The target is the DNA-binding transcriptional regulator YhcF (GntR family) from Deinococcus.

Target sequence: MRQEDERQTGLLTWLAAAIDPHSGIPVSVQLQQAFERAIDRGVLRPGDTLPTIRTLAAHLRLAPNTVSKAYASLQRSGRTENRAGAGTSVLGRGALTDDLTELRTLLGALRLSGVSAAEAHAVVDDVWHEPATSRRVQ

Starting binder sequence: SFTEEEFEEFVEVFADEDDRDLFMILYTLIVEEGDLISPEEREEYERQFQELFEKYRPEYEEYRRRRQ

Structure prediction before any mutation:
């Protein structure tokens, strides 16, 4: 209980420090990005429950709708899930998260094998500029 | 279906904060960002939204009566 209070206080402080209403980026997007960084750095772990929308909105002095948009974005990106009566929970490694972890590992191995950053970036650029296709077509 | 005013009123009747948050998130996904989700996701979100609405309908009807 005391440990959970300290972790929630640390999260709320981290989130408050990440928001700049004058940056030109919508605050809901900034909040989403701050949560994603917290998950990536292990500040939020799989199974952790996010603050309620009202609690977070009050702490950050944001409209509840702004927080709801950030939480919706996290759910759409597969970072959290909601279940009735259970709140918003951080998901463990999903297929997408596992794929990004594998990519990081592969890039590290390629770097150690002598592949330059420019070569790796060119591959990323090629993939990112290809039109999306349905796998059923194949 | 829901006007924005009806949504805001309904949100106030939830006794369970986690159910309220899910209701608000689902509203955002379906109503405000429906073009960003797949038809399969939309159908599932609408099903969950309807379940929450039916669960709290008696509380909402009581809320409306007290305002008289």
């Amino acid at each position: 209980m005391r440990q959970e209070d300290e972790r929630q206080t640390g999260l709320l402080t981290w989130l408050a420090a990440a928001i700049d209403p004058h940056s030109g980026i919508p605050v809901s997007v900034q909040l989403q990005q701050a949560f994603e960084r917290a998950i990536d750095r292990g500040v939020l772990r799989p199974g952790d429950t996010l603050p309620t929308i009202r609690t977070l909105a009050a702490h950050l002095r944001l409209a509840p709708n702004t927080v709801s948009k950030a939480y919706a974005s996290l759910q759409r990106s597969g970072r959290t899930e909601n279940r009735a009566g259970a709140g918003t929970s951080v998901l463990g490694r999903g297929a997408l998260t596992d794929d990004l972890t594998e990519l990081r590992t592969l890039l590290g191995a390629l770097r150690l094998s002598g592949v330059s950053a420019a070569e790796a970036h060119a591959v990323v650029d090629d993939v990112w500029h290809e039109p999306a296709t349905s796998r059923r077509v194949q | 279906s829901f006007t924005e005013e009806e949504f805001e009123e309904f949100v106030e009747v939830f006794a369970d904060e986690d159910d309220r948050d899910l209701f608000m998130i689902l509203y955002t996904l379906i109503v405000e960002e429906g073009d960003l989700i797949s038809p399969e996701e939309r159908e599932e979100y609408e099903r969950q939204f309807q379940e929450l609405f039916e669960k709290y309908r008696p509380e909402y009807e009581e809320y409306r009566r007290r305002r008289q």

Every structure and every effect on binding described here is a computational prediction, not a measurement.

The first variant carries L22->M in the binder's second helix, where the leucine rests against target N82, R83 and A84. This binder is predicted to match the running best, at this point the starting design, in binding the target. Methionine meets the same target residues, although binder L29 loses touch with target R76. A flexible hydrophobic chain of similar size can apparently do the leucine's job, and L22 stays.

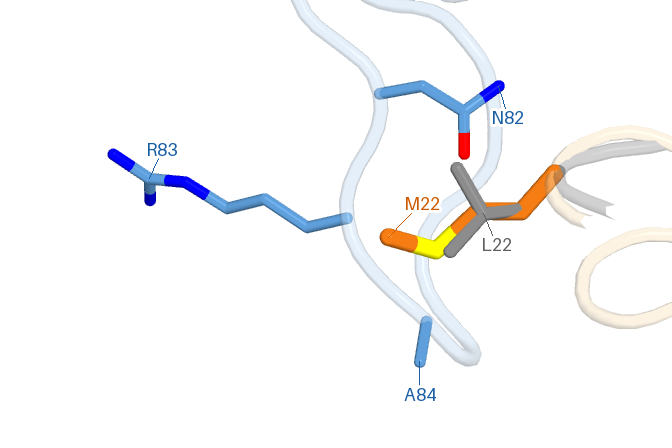
L22->M beside target N82, R83 and A84, with the old side chain in gray, the new one in orange and target residues in blue. These views use one predicted model apiece and draw its polar contacts as dashes; the text counts only contacts that most of the models share.

The mutation T28->V replaces a threonine in the same helix that hydrogen-bonds to target S68 and lies against K69 and A72. Its likely effect is that binding gets stronger. Valine, nearly the same shape but with a methyl in place of the hydroxyl, fits against S68, K69 and A72. The gain comes despite the loss of the threonine's hydrogen bond, a backbone hydrogen bond from binder M24 to target S68, and the contact of binder L29 with target R76. A compact nonpolar group probably suits this spot better than a hydroxyl, which is costly to strip of water. The variant becomes the running best.

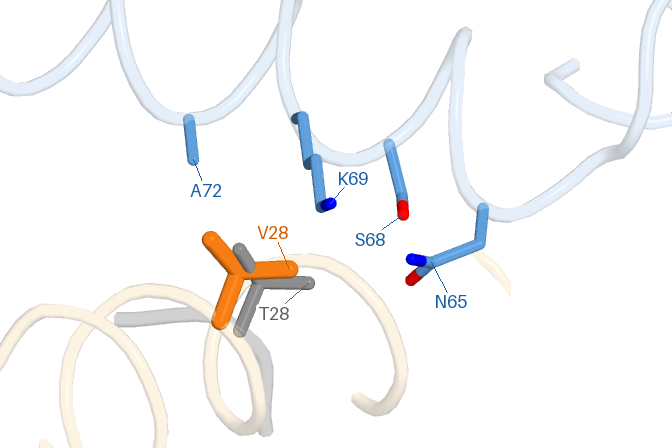
T28->V with target N65, S68, K69 and A72.

One residue along, L29->E puts a charge in place of a leucine that now touches only target A72. As far as binding the target goes, the mutation is predicted to be neutral. Glutamate keeps the A72 contact, and hydrogen bonds appear elsewhere, from binder E32 to target N65 and from binder Y45 to target Q75, with no net benefit. The position seems not to require a hydrophobic side chain, but L29 is retained.

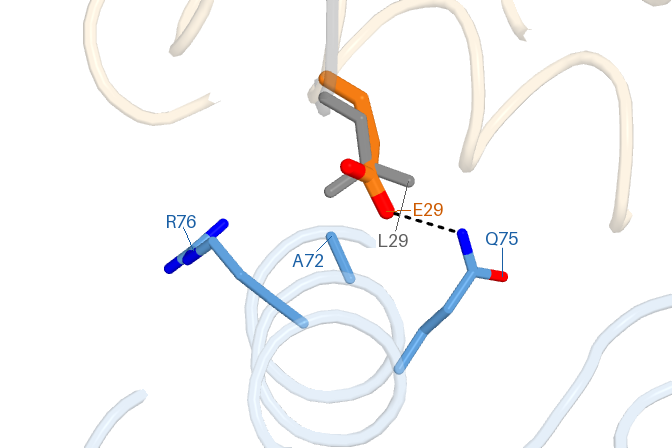
L29->E with target A72, Q75 and R76.

The next variant combines E17->D, D18->A and E32->Q, all in the second helix. Binder E17 lies against target T52, D18 against G85, A86 and G87, and E32 only grazes N65 and K69. With these mutations in place, predicted binding is stronger than for the running best. D17 keeps the T52 contact, A18 sits on G85 and A86, and Q32 hydrogen-bonds to N65, while binder L29 regains target R76. Removing a carboxylate from beside the target's glycine-rich turn may help, as may the new amide partner for N65, but the contributions cannot be separated. All three mutations enter the running best.

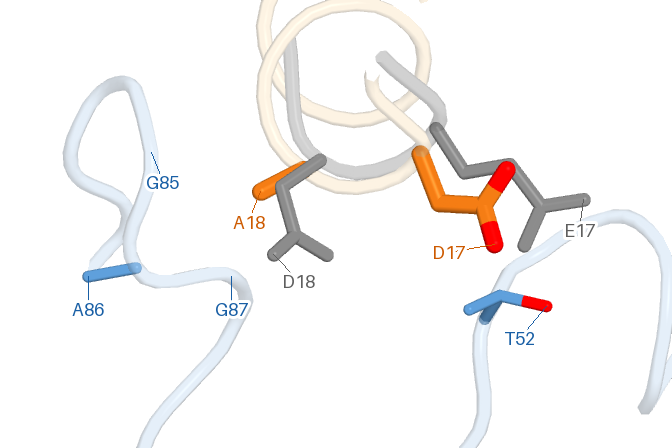
D18->A and E17->D with target T52, G85, A86 and G87.

E12->K and R20->D reverse two charges in a variant that also carries L36->Y. Binder E12, in the first helix, forms a salt bridge with target R54; R20 lies against that same arginine despite their like charge; and L36, in the loop after the second helix, touches target R76. The prediction flags a possible large loss of affinity. The binder can no longer be placed on the target with confidence, so its new contacts are unknown. Lysine at 12 would turn attraction to R54 into repulsion, which is one plausible cause among the three. None is kept.

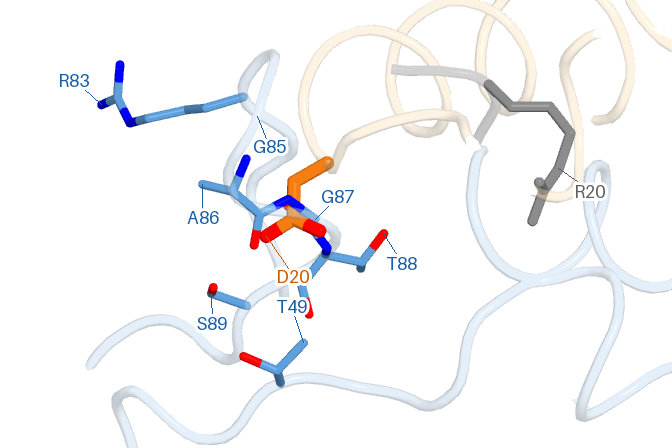
R20->D, with the variant laid onto the earlier design's pose, near target R83, G85, A86, G87 and T88.

On its own, E33->L removes the loop glutamate that forms a salt bridge with target R76. This variant probably binds far less strongly. Leucine only brushes target A72, S73 and R76, and both the L29 contact with R76 and the Q32 hydrogen bond to N65 disappear. Added contacts from binder M24 to target P64 and S68, and from I25 to N82, do not compensate. The charge pair appears to anchor this end of the helix, and E33 stays.

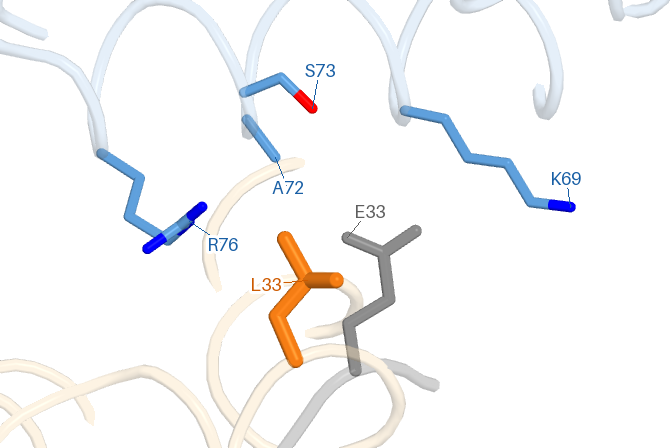
E33->L with target K69, A72, S73 and R76.

D17->E, A18->L and D19->M alter a consecutive stretch of the binder, in which D17 touches target T52, A18 lies on G85 and A86, and D19 hydrogen-bonds to the backbone of G85. The binder carrying them is predicted to fall far short of the running best. No reliable model of the complex emerges. Glutamate at 17 was tolerated in earlier designs, so suspicion falls on the other two: methionine cannot make the aspartate's hydrogen bond, and a branched leucine may fit the turn poorly. The variant is set aside.

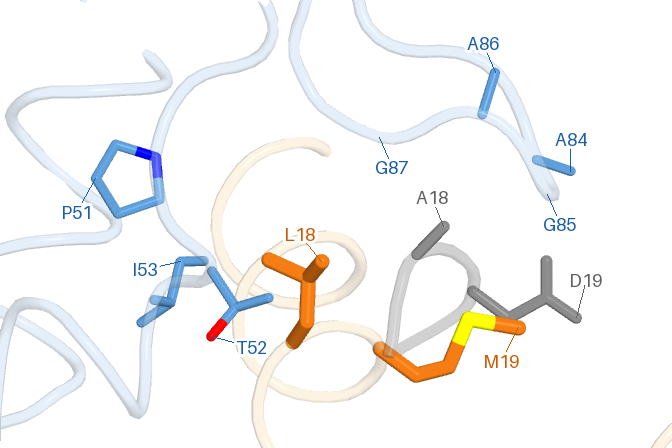
A18->L and D19->M, with the variant laid onto the earlier design's pose, near target T52, A84, G85, A86 and G87.

L36->M exchanges the loop leucine that leans on target R76. The likely effect is that binding gets neither stronger nor weaker. Methionine leans on R76 too, suggesting that either aliphatic chain can cover the arginine's hydrocarbon stem. The running best keeps L36.

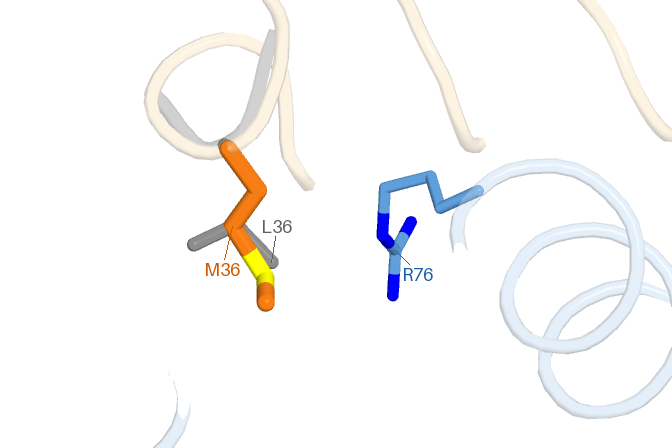
L36->M beside target R76.

Another variant brings together V28->Y, L36->W and Y45->T. Binder V28 sits against target S68, K69 and A72, L36 touches R76, and Y45, in the third helix, hydrogen-bonds to Q75 in the running best. For binding, the combination is predicted to be strongly detrimental. Y28 retains K69 and A72 but loses S68, W36 makes only glancing contact with R76, and T45 has no lasting hold on the target. The hydrogen bond from binder Q32 to target N65 also goes. The large rings may seat poorly where aliphatic chains fit, and threonine is probably too short to reach Q75. The running best is unchanged.

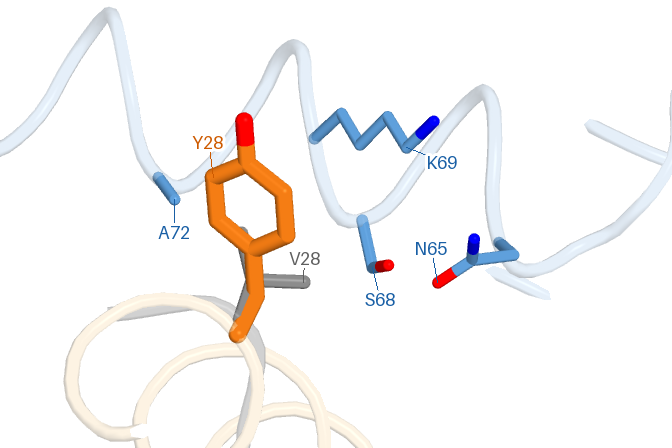
V28->Y with target N65, S68, K69 and A72.

A18->E, D21->T and L29->E all fall in the second helix. Binder A18 touches target G85 and A86, D21 lies against T52 and I53 and hydrogen-bonds to the I53 backbone, and L29 touches A72 and R76. With these in place, modelled binding is much weaker than for the running best. E18 meets G87 instead of G85 and A86, yet T21 keeps the aspartate's contacts, E29 adds a hydrogen bond to Q75 and a salt bridge with R76, and binder D17 gains a hydrogen bond to T52. The contacts alone do not explain the drop. Since L29->E was neutral earlier, the charge added at 18 or removed at 21 is the likelier cause. None is carried forward.

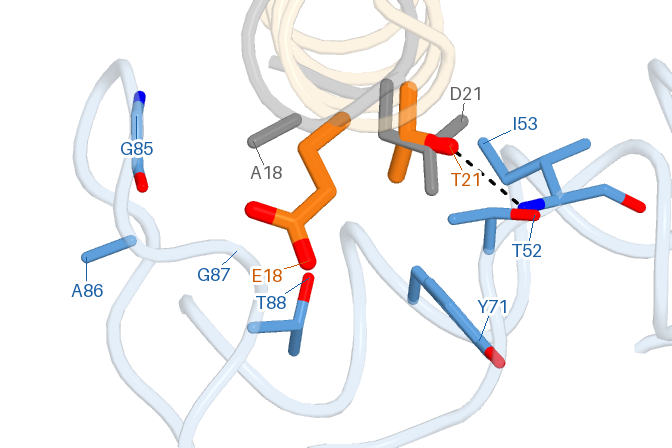
D21->T and A18->E with target T52, I53, G85, A86 and G87.

D21->E, I25->V and Y45->H are each fairly conservative. Binder D21 engages target T52 and I53, I25 fits among I53, Y71 and A72, and Y45 hydrogen-bonds to Q75. The prediction points to a possible steep fall in affinity. E21 preserves the contacts and the backbone hydrogen bond, but V25 reaches only A72, H45 scarcely meets Q75, and binder D17 leaves T52. Removing a single carbon at 25 may leave the hydrophobic patch underfilled, though the other mutations could share the blame. The variant is dropped.

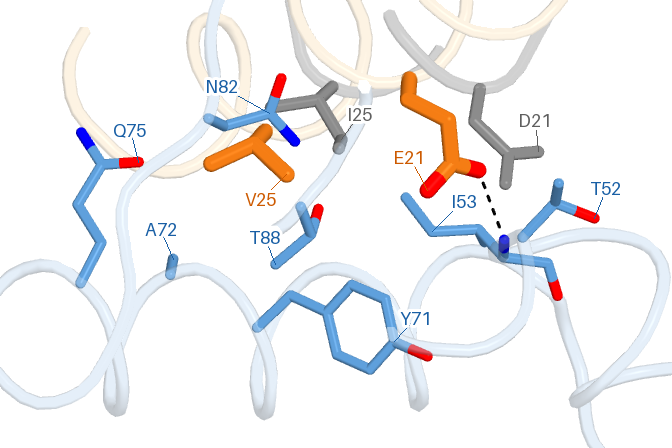
I25->V and D21->E with target T52, I53, Y71 and A72.

D21->P, I25->H and L36->I replace the aspartate bonded to the backbone of target I53, the isoleucine among I53, Y71 and A72, and the leucine on R76. This variant probably binds much more weakly. Its position on the target is too uncertain to assign contacts. Proline has no side-chain hydrogen-bond acceptor and can distort a helix, while histidine brings a polar ring to a hydrophobic patch; either could be enough. The running best stands.

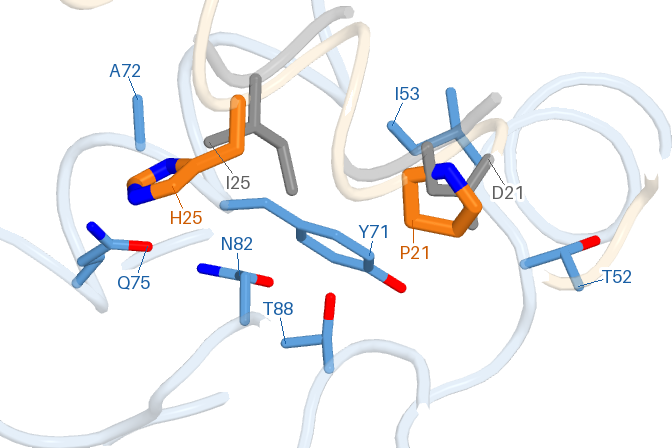
I25->H and D21->P, with the variant laid onto the earlier design's pose, near target T52, I53, Y71 and A72.

A18->Y puts a large ring in place of the methyl group on target G85 and A86. The binder carrying it is expected to bind about as well as the running best. Tyrosine spreads across target T49, T52, G85, A86 and G87, while binder D17 loses T52. The site evidently has room, so size alone is unlikely to explain the results with leucine or glutamate here, but the wider contact brings no predicted gain. A18 remains.

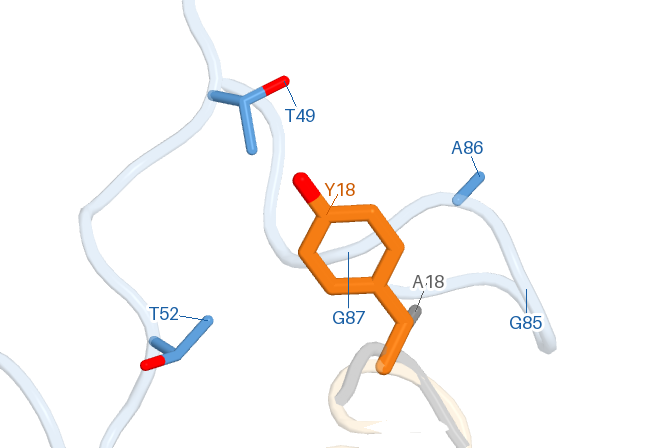
A18->Y with target T49, T52, G85, A86 and G87.

R20->Y, D21->L and E33->F replace charged binder residues that respectively lie against target R54, hydrogen-bond to the I53 backbone and pair with R76. The likely effect is that binding gets far weaker. The prediction settles on no dependable arrangement of the two proteins. Losing E33 was already very costly on its own, and leucine at 21 cannot accept a hydrogen bond, so the nonpolar surface probably fails to replace these polar links. All three are discarded.

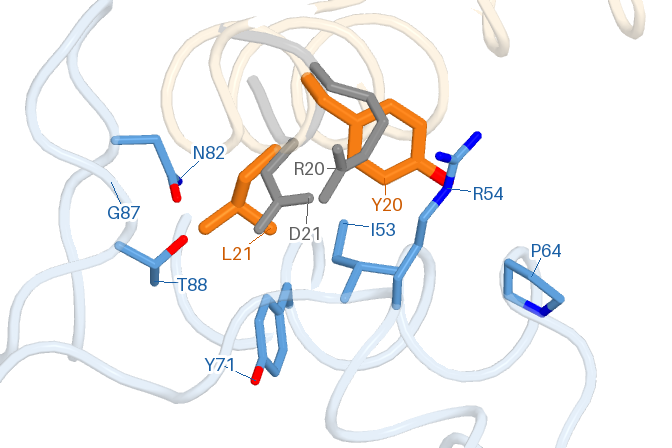
D21->L and R20->Y, with the variant laid onto the earlier design's pose, near target I53, R54, P64 and Y71.

R20->K and E33->D preserve charge in a variant that also includes L29->N. Binder R20 lies against target R54, L29 against A72 and R76, and E33 pairs with R76. As far as binding goes, the set is predicted to be detrimental. N29 leaves A72 but touches and hydrogen-bonds to R76, and D33 forms salt bridges with both K69 and R76. K20, however, stays near the like charge of R54 without packing against it, and the salt bridge from binder E12 to R54 is lost. The losses around R54 may outweigh the new polar bonds, and the variant is not kept.

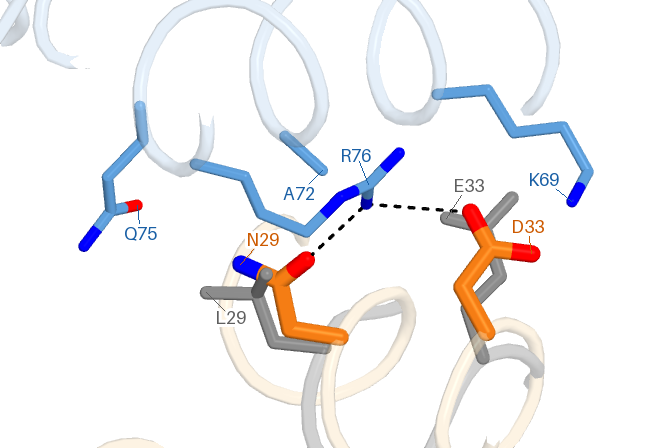
L29->N and E33->D with target K69, A72, Q75 and R76.

R20->G removes the side chain that lies against target R54, along with its positive charge. With this mutation in place, computed binding is weaker than for the running best. Glycine makes no sustained contact, and the salt bridge from binder E12 to target R54 again disappears. Arginines can stack despite their charges, and R20 may hold R54 in place for E12, which would also fit the lysine result. Glycine may additionally loosen the helix. R20 is retained.

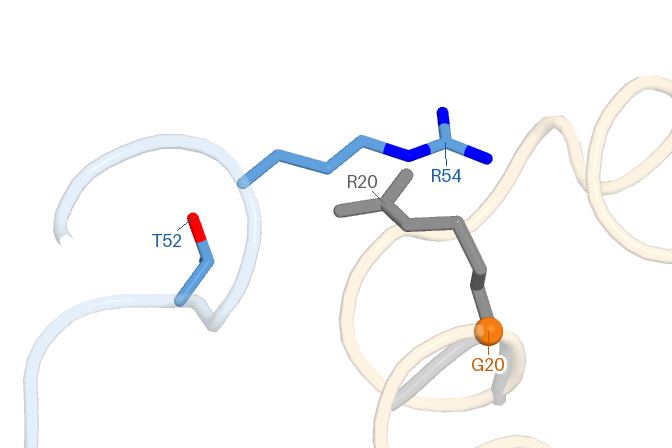
R20->G with target T52 and R54.

The best design overall carries T28->V, E17->D, D18->A and E32->Q. It is predicted to bind far better than the starting design, with a confidently modelled interface.

Final binder sequence: SFTEEEFEEFVEVFADDADRDLFMILYVLIVQEGDLISPEEREEYERQFQELFEKYRPEYEEYRRRRQ

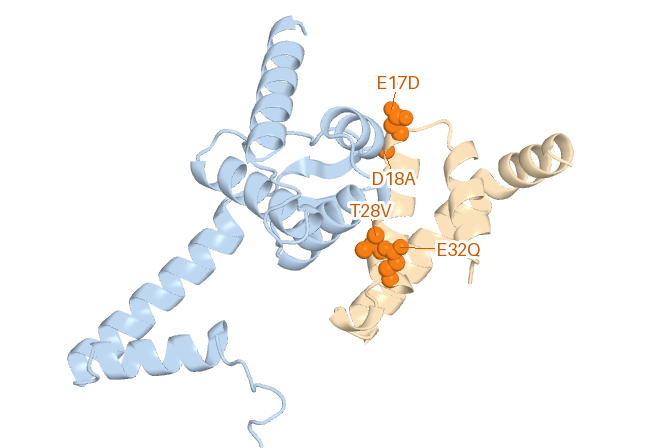
The whole final complex, with the target in pale blue, the binder in pale orange and the side chains that differ from the start as orange spheres.

For this target, the predictions favor a helix with a nonpolar middle and polar anchors toward either end. The clearest preferences, each tested alone, are valine over threonine at binder position 28, against target S68, K69 and A72; an acidic residue at 33, facing R76; and arginine at 20, beside R54. Evidence from combined mutations also supports isoleucine at 25 for target I53, Y71 and A72, aspartates at 19 and 21 for the backbone of G85 and I53, glutamate at 12 for R54, and tyrosine at 45 for Q75. D17, A18 and Q32 are favored as a group.

There is latitude at binder positions 22 and 36, which accept methionine, at 29, which tolerated glutamate alone, and at 18, which accepts tyrosine. The predictions argue against trading the polar anchors for hydrophobic residues or removing R20 merely because it faces a like charge. With less certainty, they also argue against shrinking I25 or making it polar, and against large rings at 28 and 36.